The surface this binder covers on its target, a DinB-like domain-containing protein from Bacillales, combines a proline-rich, helical stretch near the N-terminus with a pair of strands and their connecting loop.

Target: MLTRPTVNEYPPFYKRYIDLVPEQDLFSFLEQQSKEVDERLRDLPEDKWGYRYAPNKWRLKEVVGHIIDTELIMHFRLFHISRGDHAPLSGFDQEDYIQASPYGAYDPNSLLDYHKNVRQTTLSTLKGLTDDDWLKQGCIDDQPISTRSLAFIIAGHTLHHLNMIKEKYL

Starting binder: HRRRPEITKEEFEERLEVIQEKQKNAAEKFNEAVDEARKKRGIKSDFDDDNEEYMKEYFEHYKEYLEEAREVWEEYRELRELYRV

Predicted starting complex, target first:
Amino acid sequence: MLTRPTVNEYPPFYKRYIDLVPEQDLFSFLEQQSKEVDERLRDLPEDKWGYRYAPNKWRLKEVVGHIIDTELIMHFRLFHISRGDHAPLSGFDQEDYIQASPYGAYDPNSLLDYHKNVRQTTLSTLKGLTDDDWLKQGCIDDQPISTRSLAFIIAGHTLHHLNMIKEKYL
Amino acid sequence: HRRRPEITKEEFEERLEVIQEKQKNAAEKFNEAVDEARKKRGIKSDFDDDNEEYMKEYFEHYKEYLEEAREVWEEYRELRELYRV
């Protein structure tokens, strides 16, 4: 069942993201969040997309790229675990991913369309899951995590970065 | 089509509850240790990149959590092999 995971279901590191997600239907929240990402960022000028709020911080475009990267990874983990596959999954290095990424060459509208497409794919995966599927656990970096925890992490991680964008980049 | 679990749904749920209690205890022990470390320093957030001494203590407690979590994960994986649905 798709309700807020209990503390046993996720690595404590992810508590910081899960706790941000408001008490409401997660599916509706994820749909509305996709619209908010698009509406908030679509018409920003090109020089804003290159902005860094401090010398060693990502450009806005790279922050959005990181949101996309993280959702792709968490979505893959989610569908893998929901299938009952217990093969352990690796972590990833977010700085290495951004440095190797093509996001610098994306025009901003293409990047936002990419995020929208990724979210739609996530939502399609979530629609098919049974109550038992939501409660299944897998292993990431030697740590247990449930299918529904990953759905909450997607929402909370995106919210964390949207809040940071609003505070530091806009 | 046909599922052939080696234990009943009731047996699975009962043993899963024991595993979940172990997972809960590991997470709560970590959260309590971090909460104490945070309160000693007047830190409001569980994650404070600017406080190196706190983050060192945070990750030392996290290492203890990881050792417990790995052990309990093996118990979960073995239970799931008995109940493939």
């Amino acid at each position: 069942m798709l309700t807020r995971p209990t503390v046993n279901e996720y690595p404590p590191f992810y508590k910081r993201y899960i706790d941000l997600v408001p008490e409401q239907d997660l599916f509706s929240f994820l749909e509305q969040q996709s619209k908010e990402v698009d509406e908030r960022l679509r018409d920003l000028p090109e020089d804003k997309w290159g902005y860094r709020y401090a010398p060693n911080k990502w450009r806005l475009k790279e922050v959005v790229g990181h949101i996309i990267d993280t959702e792709l990874i968490m979505h893959f983990r989610l569908f893998h675990i929901s299938r009952g596959d217990h093969a352990p999954l690796s972590g990833f290095d977010q700085e290495d991913y951004i440095q190797a990424s093509p996001y610098g060459a994306y025009d901003p509208n293409s990047l936002l369309d990419y995020h929208k497409n990724v979210r739609q794919t996530t939502l399609s995966t979530l629609k098919g899951l049974t109550d038992d599927d939501w409660l299944k656990q897998g292993c990431i970096d030697d740590q247990p995590i449930s299918t529904r925890s990953l759905a909450f992490i997607i929402a909370g991680h995106t919210l964390h970065h949207l809040n940071m964008i609003k505070e530091k980049y806009l | 089509h046909r599922r052939r679990p080696e234990i009943t749904k009731e047996e699975f749920e009962e043993r899963l509850e024991v595993i979940q209690e172990k997972q809960k205890n590991a997470a709560e022990k970590f959260n309590e240790a971090v909460d104490e470390a945070r309160k000693k320093r007047g830190i409001k957030s569980d994650f404070d990149d600017d406080n190196e001494e706190y983050m060192k203590e945070y990750f030392e407690h996290y290492k203890e959590y990881l050792e417990e979590a790995r052990e309990v994960w093996e118990e979960y994986r073995e239970l799931r092999e008995l109940y493939r649905v």

The binder's first helix meets target V7, N8, P12 and Q137, and its loop residue F47 rests on target F13 and R16. Its second helix runs from target P12, across the strands around Q143, to H86. All structures and binding changes here come from computation, not experiment. Each mutant is compared with the template, the best design up to that point.

## Mutant 1: W73V

W73V is predicted to boost binding. In the second helix, the tryptophan spreads over target H86, Q137, G138, C139 and P144, whereas valine sits compactly against C139, Q143 and P144. Binder A69 now reaches target Q143, and binder Q23 and K24 engage target N8, so the smaller side chain may let the helices settle closer. This becomes the template.

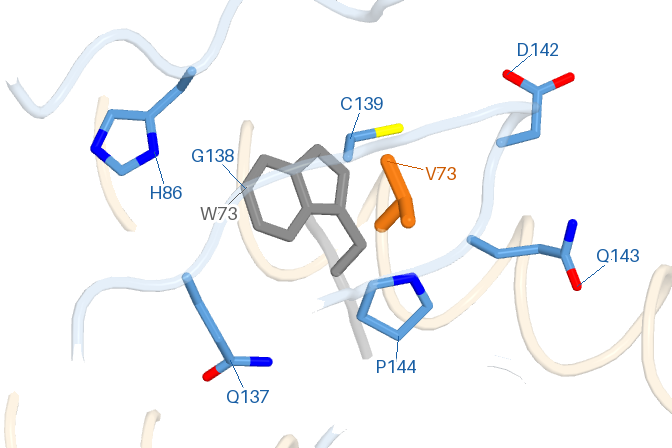
W73V, with the old side chain gray, the new one orange and target residues, including H86, C139, Q143 and P144, blue. Here and below, any dashes link polar atoms that lie close in one sampled model; the text goes by what most predictions agree on, which may be fewer bonds.

## Mutant 2: F47W/Y62L

F47W/Y62L is predicted to diminish binding sharply, and no reliable complex emerges. In the template, both binder residues touch target F13, and Y62 also covers P12 and hydrogen-bonds to Q143. Leucine cannot make that bond and tryptophan may crowd the loop, but their effects cannot be separated. The template stays.

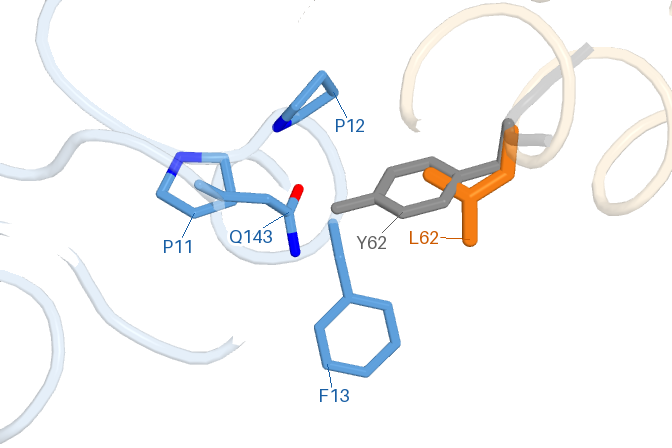
Y62L beside target P11, P12, F13 and Q143.

## Mutant 3: Y58R

With Y58R, predicted binding diminishes greatly, so the tyrosine stays. This second-helix residue only grazes target P12 and F13, and the mutant has no dependable pose, so contacts explain little. The ring may support the binder's own fold, or a positive charge may be unwelcome near target R16.

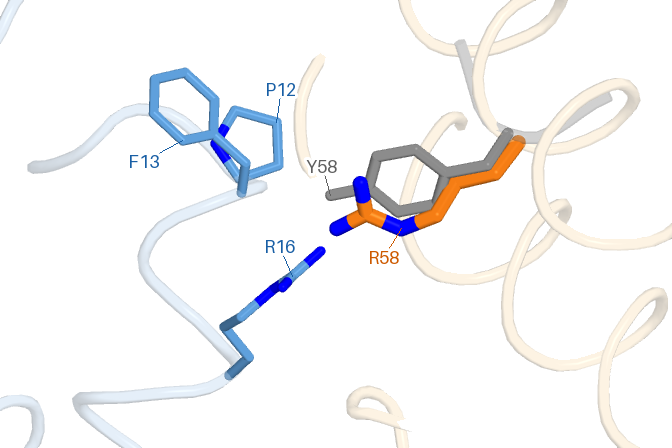
Y58R near target P12, F13 and R16.

## Mutant 4: F47Q

F47Q is predicted to diminish binding and is dropped. The loop gives up its contact with target F13 and R16, and the glutamine hydrogen-bonds to target H160 instead. That bond is apparently poor compensation for a ring lying against aromatic and arginine side chains.

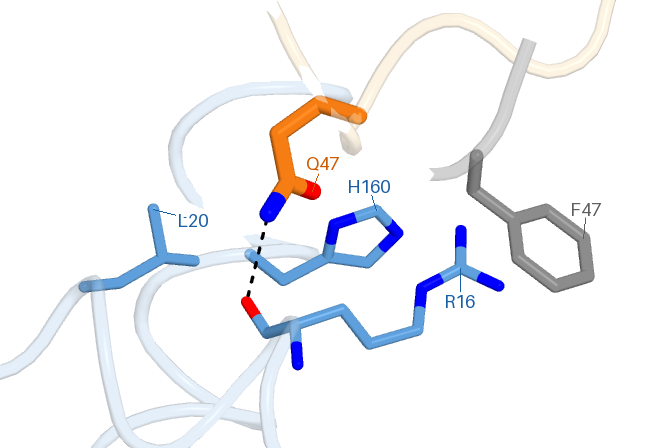
F47Q with target R16, L20 and H160, the old binder superposed on the new pose.

## Mutant 5: R80F

A predicted boost in binding comes with R80F, which joins the template. Both side chains lie against target H86 from the end of the second helix, but a neutral ring probably suits the histidine better than a flexible, charged chain. Binder V72 also gains target P144, while binder Y76 leaves H86.

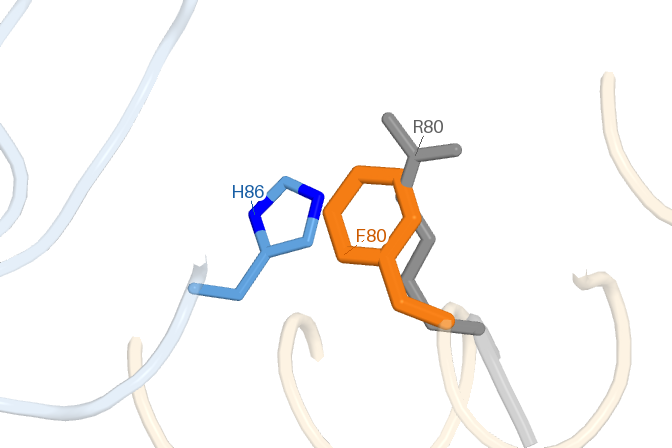
R80F next to target H86.

## Mutant 6: E28D/Y65I

E28D/Y65I is predicted to diminish binding severely and is discarded. Binder E28, in the first helix, merely brushes target N8, while Y65, in the second, lies across target P11, P12 and Q143. The mutant cannot be placed reliably. The lost ring is the likelier cause, though this pair cannot establish that.

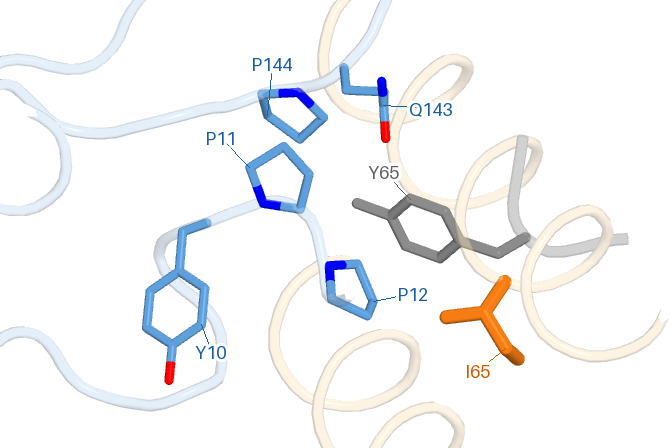
Y65I superposed on the template's pose, near target P11, P12 and Q143.

## Mutant 7: F47I/R77Y

For F47I/R77Y, predicted binding diminishes steeply, leaving the template unchanged. The isoleucine keeps target R16 but loses F13, and binder Y62 loses its hydrogen bond to the F13 backbone. In the second helix, Y77 makes fuller contact with target P88 than the arginine does and adds C139, while binder V72 loses target P144. Weakening the hold on F13 may outweigh the gains, although neither mutation is isolated.

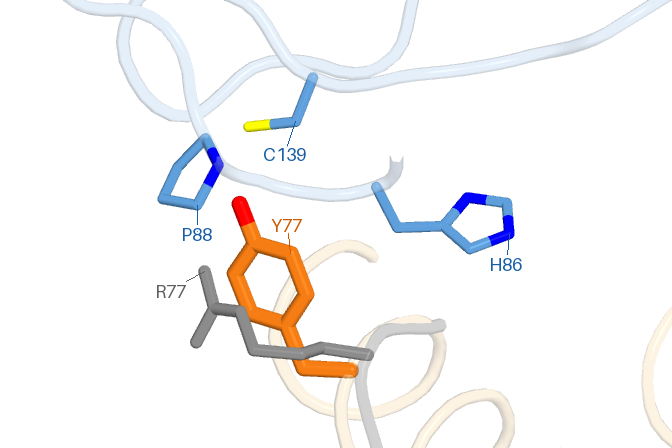
R77Y among target H86, P88 and C139.

## Mutant 8: L66F/F80M

L66F/F80M is predicted to leave binding about the same and is not adopted. Binder F66 adds target D142 to the leucine's Q143 contact, and M80 still meets target H86. Binder R70 and R77 pick up target D142 and the H86 backbone, respectively, but V72 loses target P144. Both mutations may be neutral, or they may cancel.

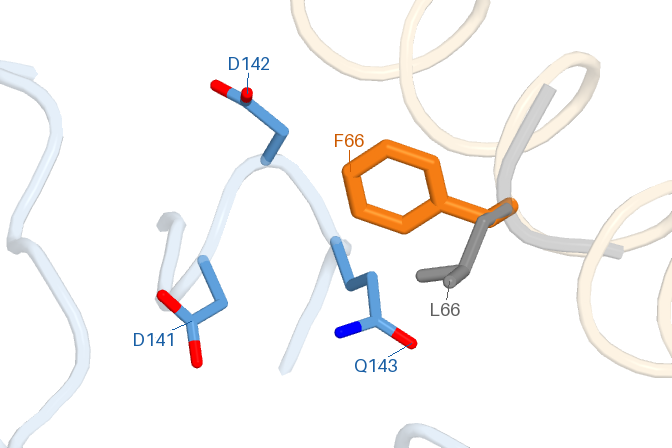
L66F beside target D141, D142 and Q143.

## Mutant 9: Y65I

Y65I alone is predicted to diminish binding drastically, again with no trustworthy pose, so E28D is not needed to explain the earlier loss. Aromatic faces stack well on prolines, and a short, branched isoleucine probably cannot span target P11, P12 and Q143. The template keeps Y65.

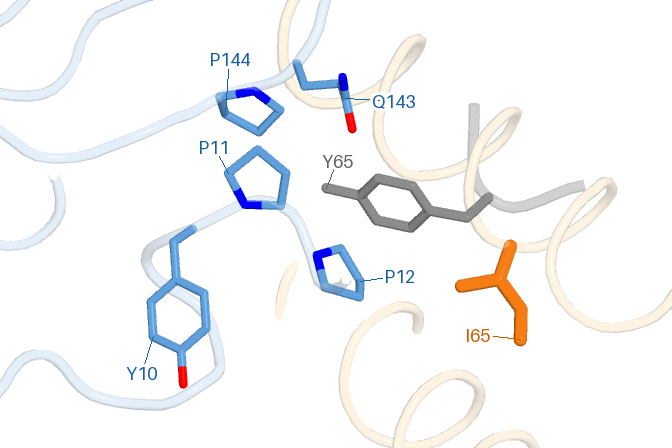
Y65I overlaid on the template's pose, with target Y10, P11, P12, Q143 and P144.

## Mutant 10: Q23S/R70K

Together, Q23S/R70K are predicted to boost binding, and both enter the template. In the first helix, serine keeps the hydrogen bond to the target N8 backbone and nestles against that residue, giving up Q137 and P144. Binder position 70 only skims target D142 as either arginine or lysine.

Binder A27, N31 and V73 gain target V7, K15 and D142, respectively, while binder K24 loses target N8 and Y62 loses its bond to the target F13 backbone. Closer seating of the first helix is plausible, but the credit belongs to the pair.

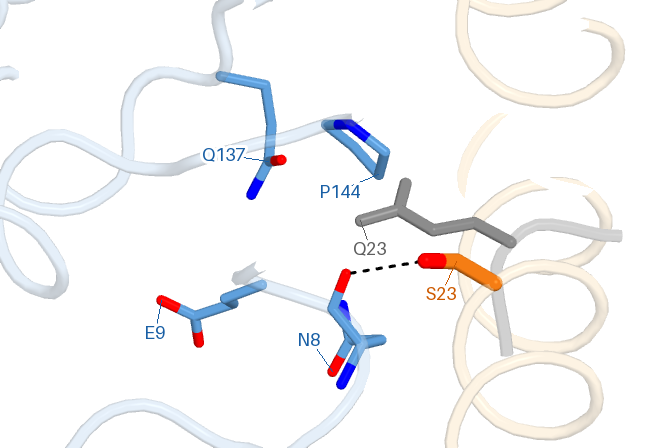
Q23S with target N8, E9, Q137 and P144.

## Mutant 11: S23M

S23M is predicted to diminish binding, so serine stays. Methionine touches target N8 and P144 but cannot hydrogen-bond to the N8 backbone as serine and glutamine do. That bond seems worth more than the added bulk, even with binder Y76 gaining target H86 and the Q137 backbone. Binder V72 also loses target P144.

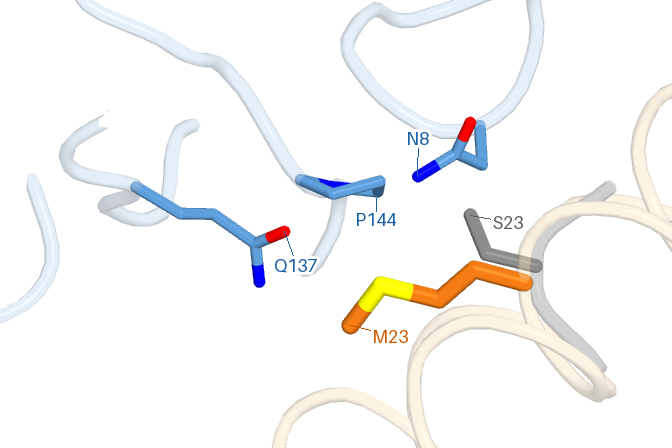
S23M near target N8, Q137 and P144.

## Mutant 12: L16W

Predicted binding hardly moves with L16W, and the template stands. The first-helix leucine has no consistent partner, whereas tryptophan reaches target Q137, and binder Q20 gains hydrogen bonds to target N8 and Q137. These peripheral additions may be offset by binder V72 leaving target P144.

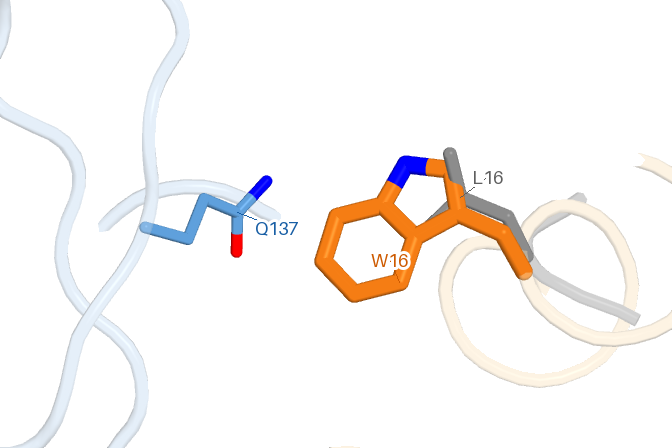
L16W beside target Q137.

## Mutant 13: D49E

D49E is predicted to make little difference to binding and is left out. The loop aspartate has no stable target contact, while the longer glutamate forms a salt bridge with target R16. An exposed ion pair competes with water, which may explain the lack of benefit.

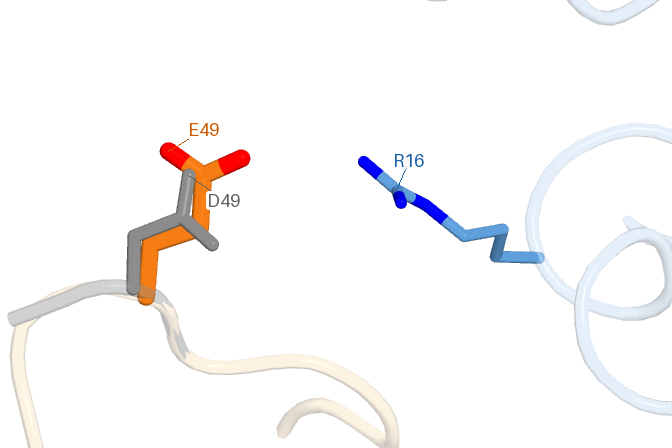
D49E next to target R16.

## Mutant 14: N31F

With N31F, predicted binding holds roughly steady, and the asparagine is retained. The first-helix phenylalanine keeps the contact with target K15 and adds P12, but binder D46 loses its salt bridge to K15 while moving away from the like-charged target D19. Gains and losses appear to balance.

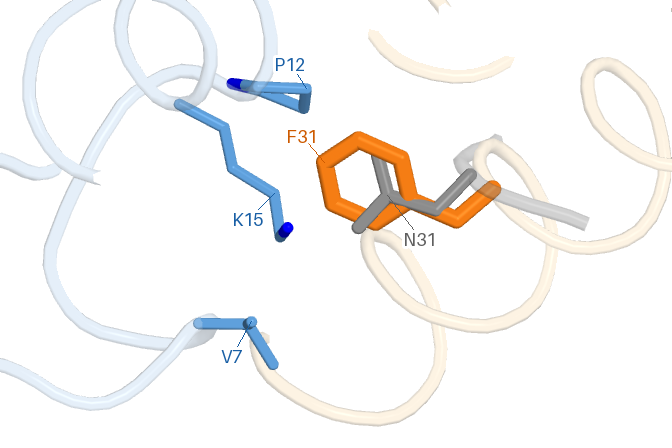
N31F among target V7, P12 and K15.

## Mutant 15: K24R

K24R is predicted to leave binding essentially unchanged and is not kept. From the first helix, lysine glances off target V7 and N8, while arginine leans on N8. It preserves the charge and adds no salt bridge, so there is probably little to gain.

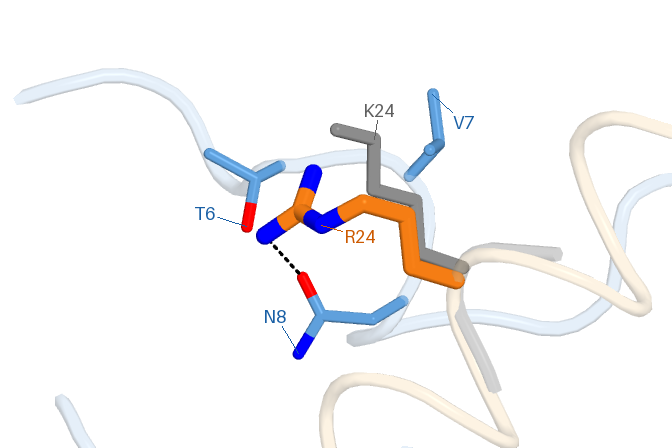
K24R near target T6, V7 and N8.

## What the target wants

The best design carries Q23S/R70K/W73V/R80F. It has a confidently modelled interface and is predicted to bind far better than the starting binder.

Final binder: HRRRPEITKEEFEERLEVIQEKSKNAAEKFNEAVDEARKKRGIKSDFDDDNEEYMKEYFEHYKEYLEEAKEVVEEYRELFELYRV

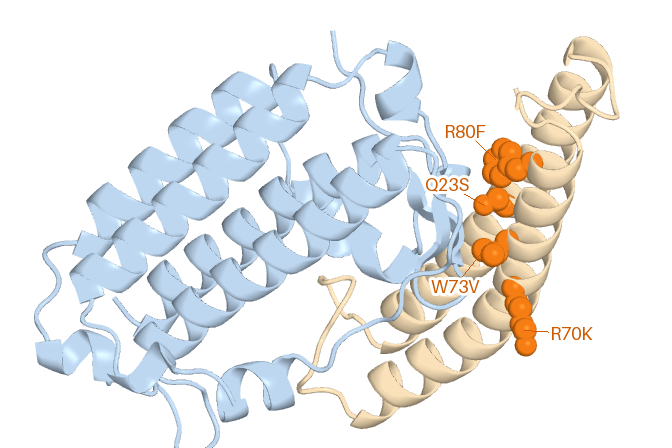
The whole final complex, with the target pale blue, the binder pale orange and side chains that differ from the start as orange spheres.

The predictions favor aromatic binder residues around target P11, P12, F13 and R16. Y65, F47 and the peripheral Y58 each have support from a single mutation, while Y62 is supported by its contacts and a double mutant. They also favor a compact hydrophobic residue at binder position 73 against target C139, Q143 and P144, and a nonpolar one at 80 against target H86. Position 23 appears to suit a small hydrogen-bond donor to the target N8 backbone, with serine's advantage over glutamine seen only alongside K70.

The changes to avoid are replacing those aromatics with aliphatic, polar or charged residues, restoring tryptophan at 73, and putting methionine at 23. Extra contacts at the rim, from binder positions 16, 24, 31 or 49, bring no clear predicted gain.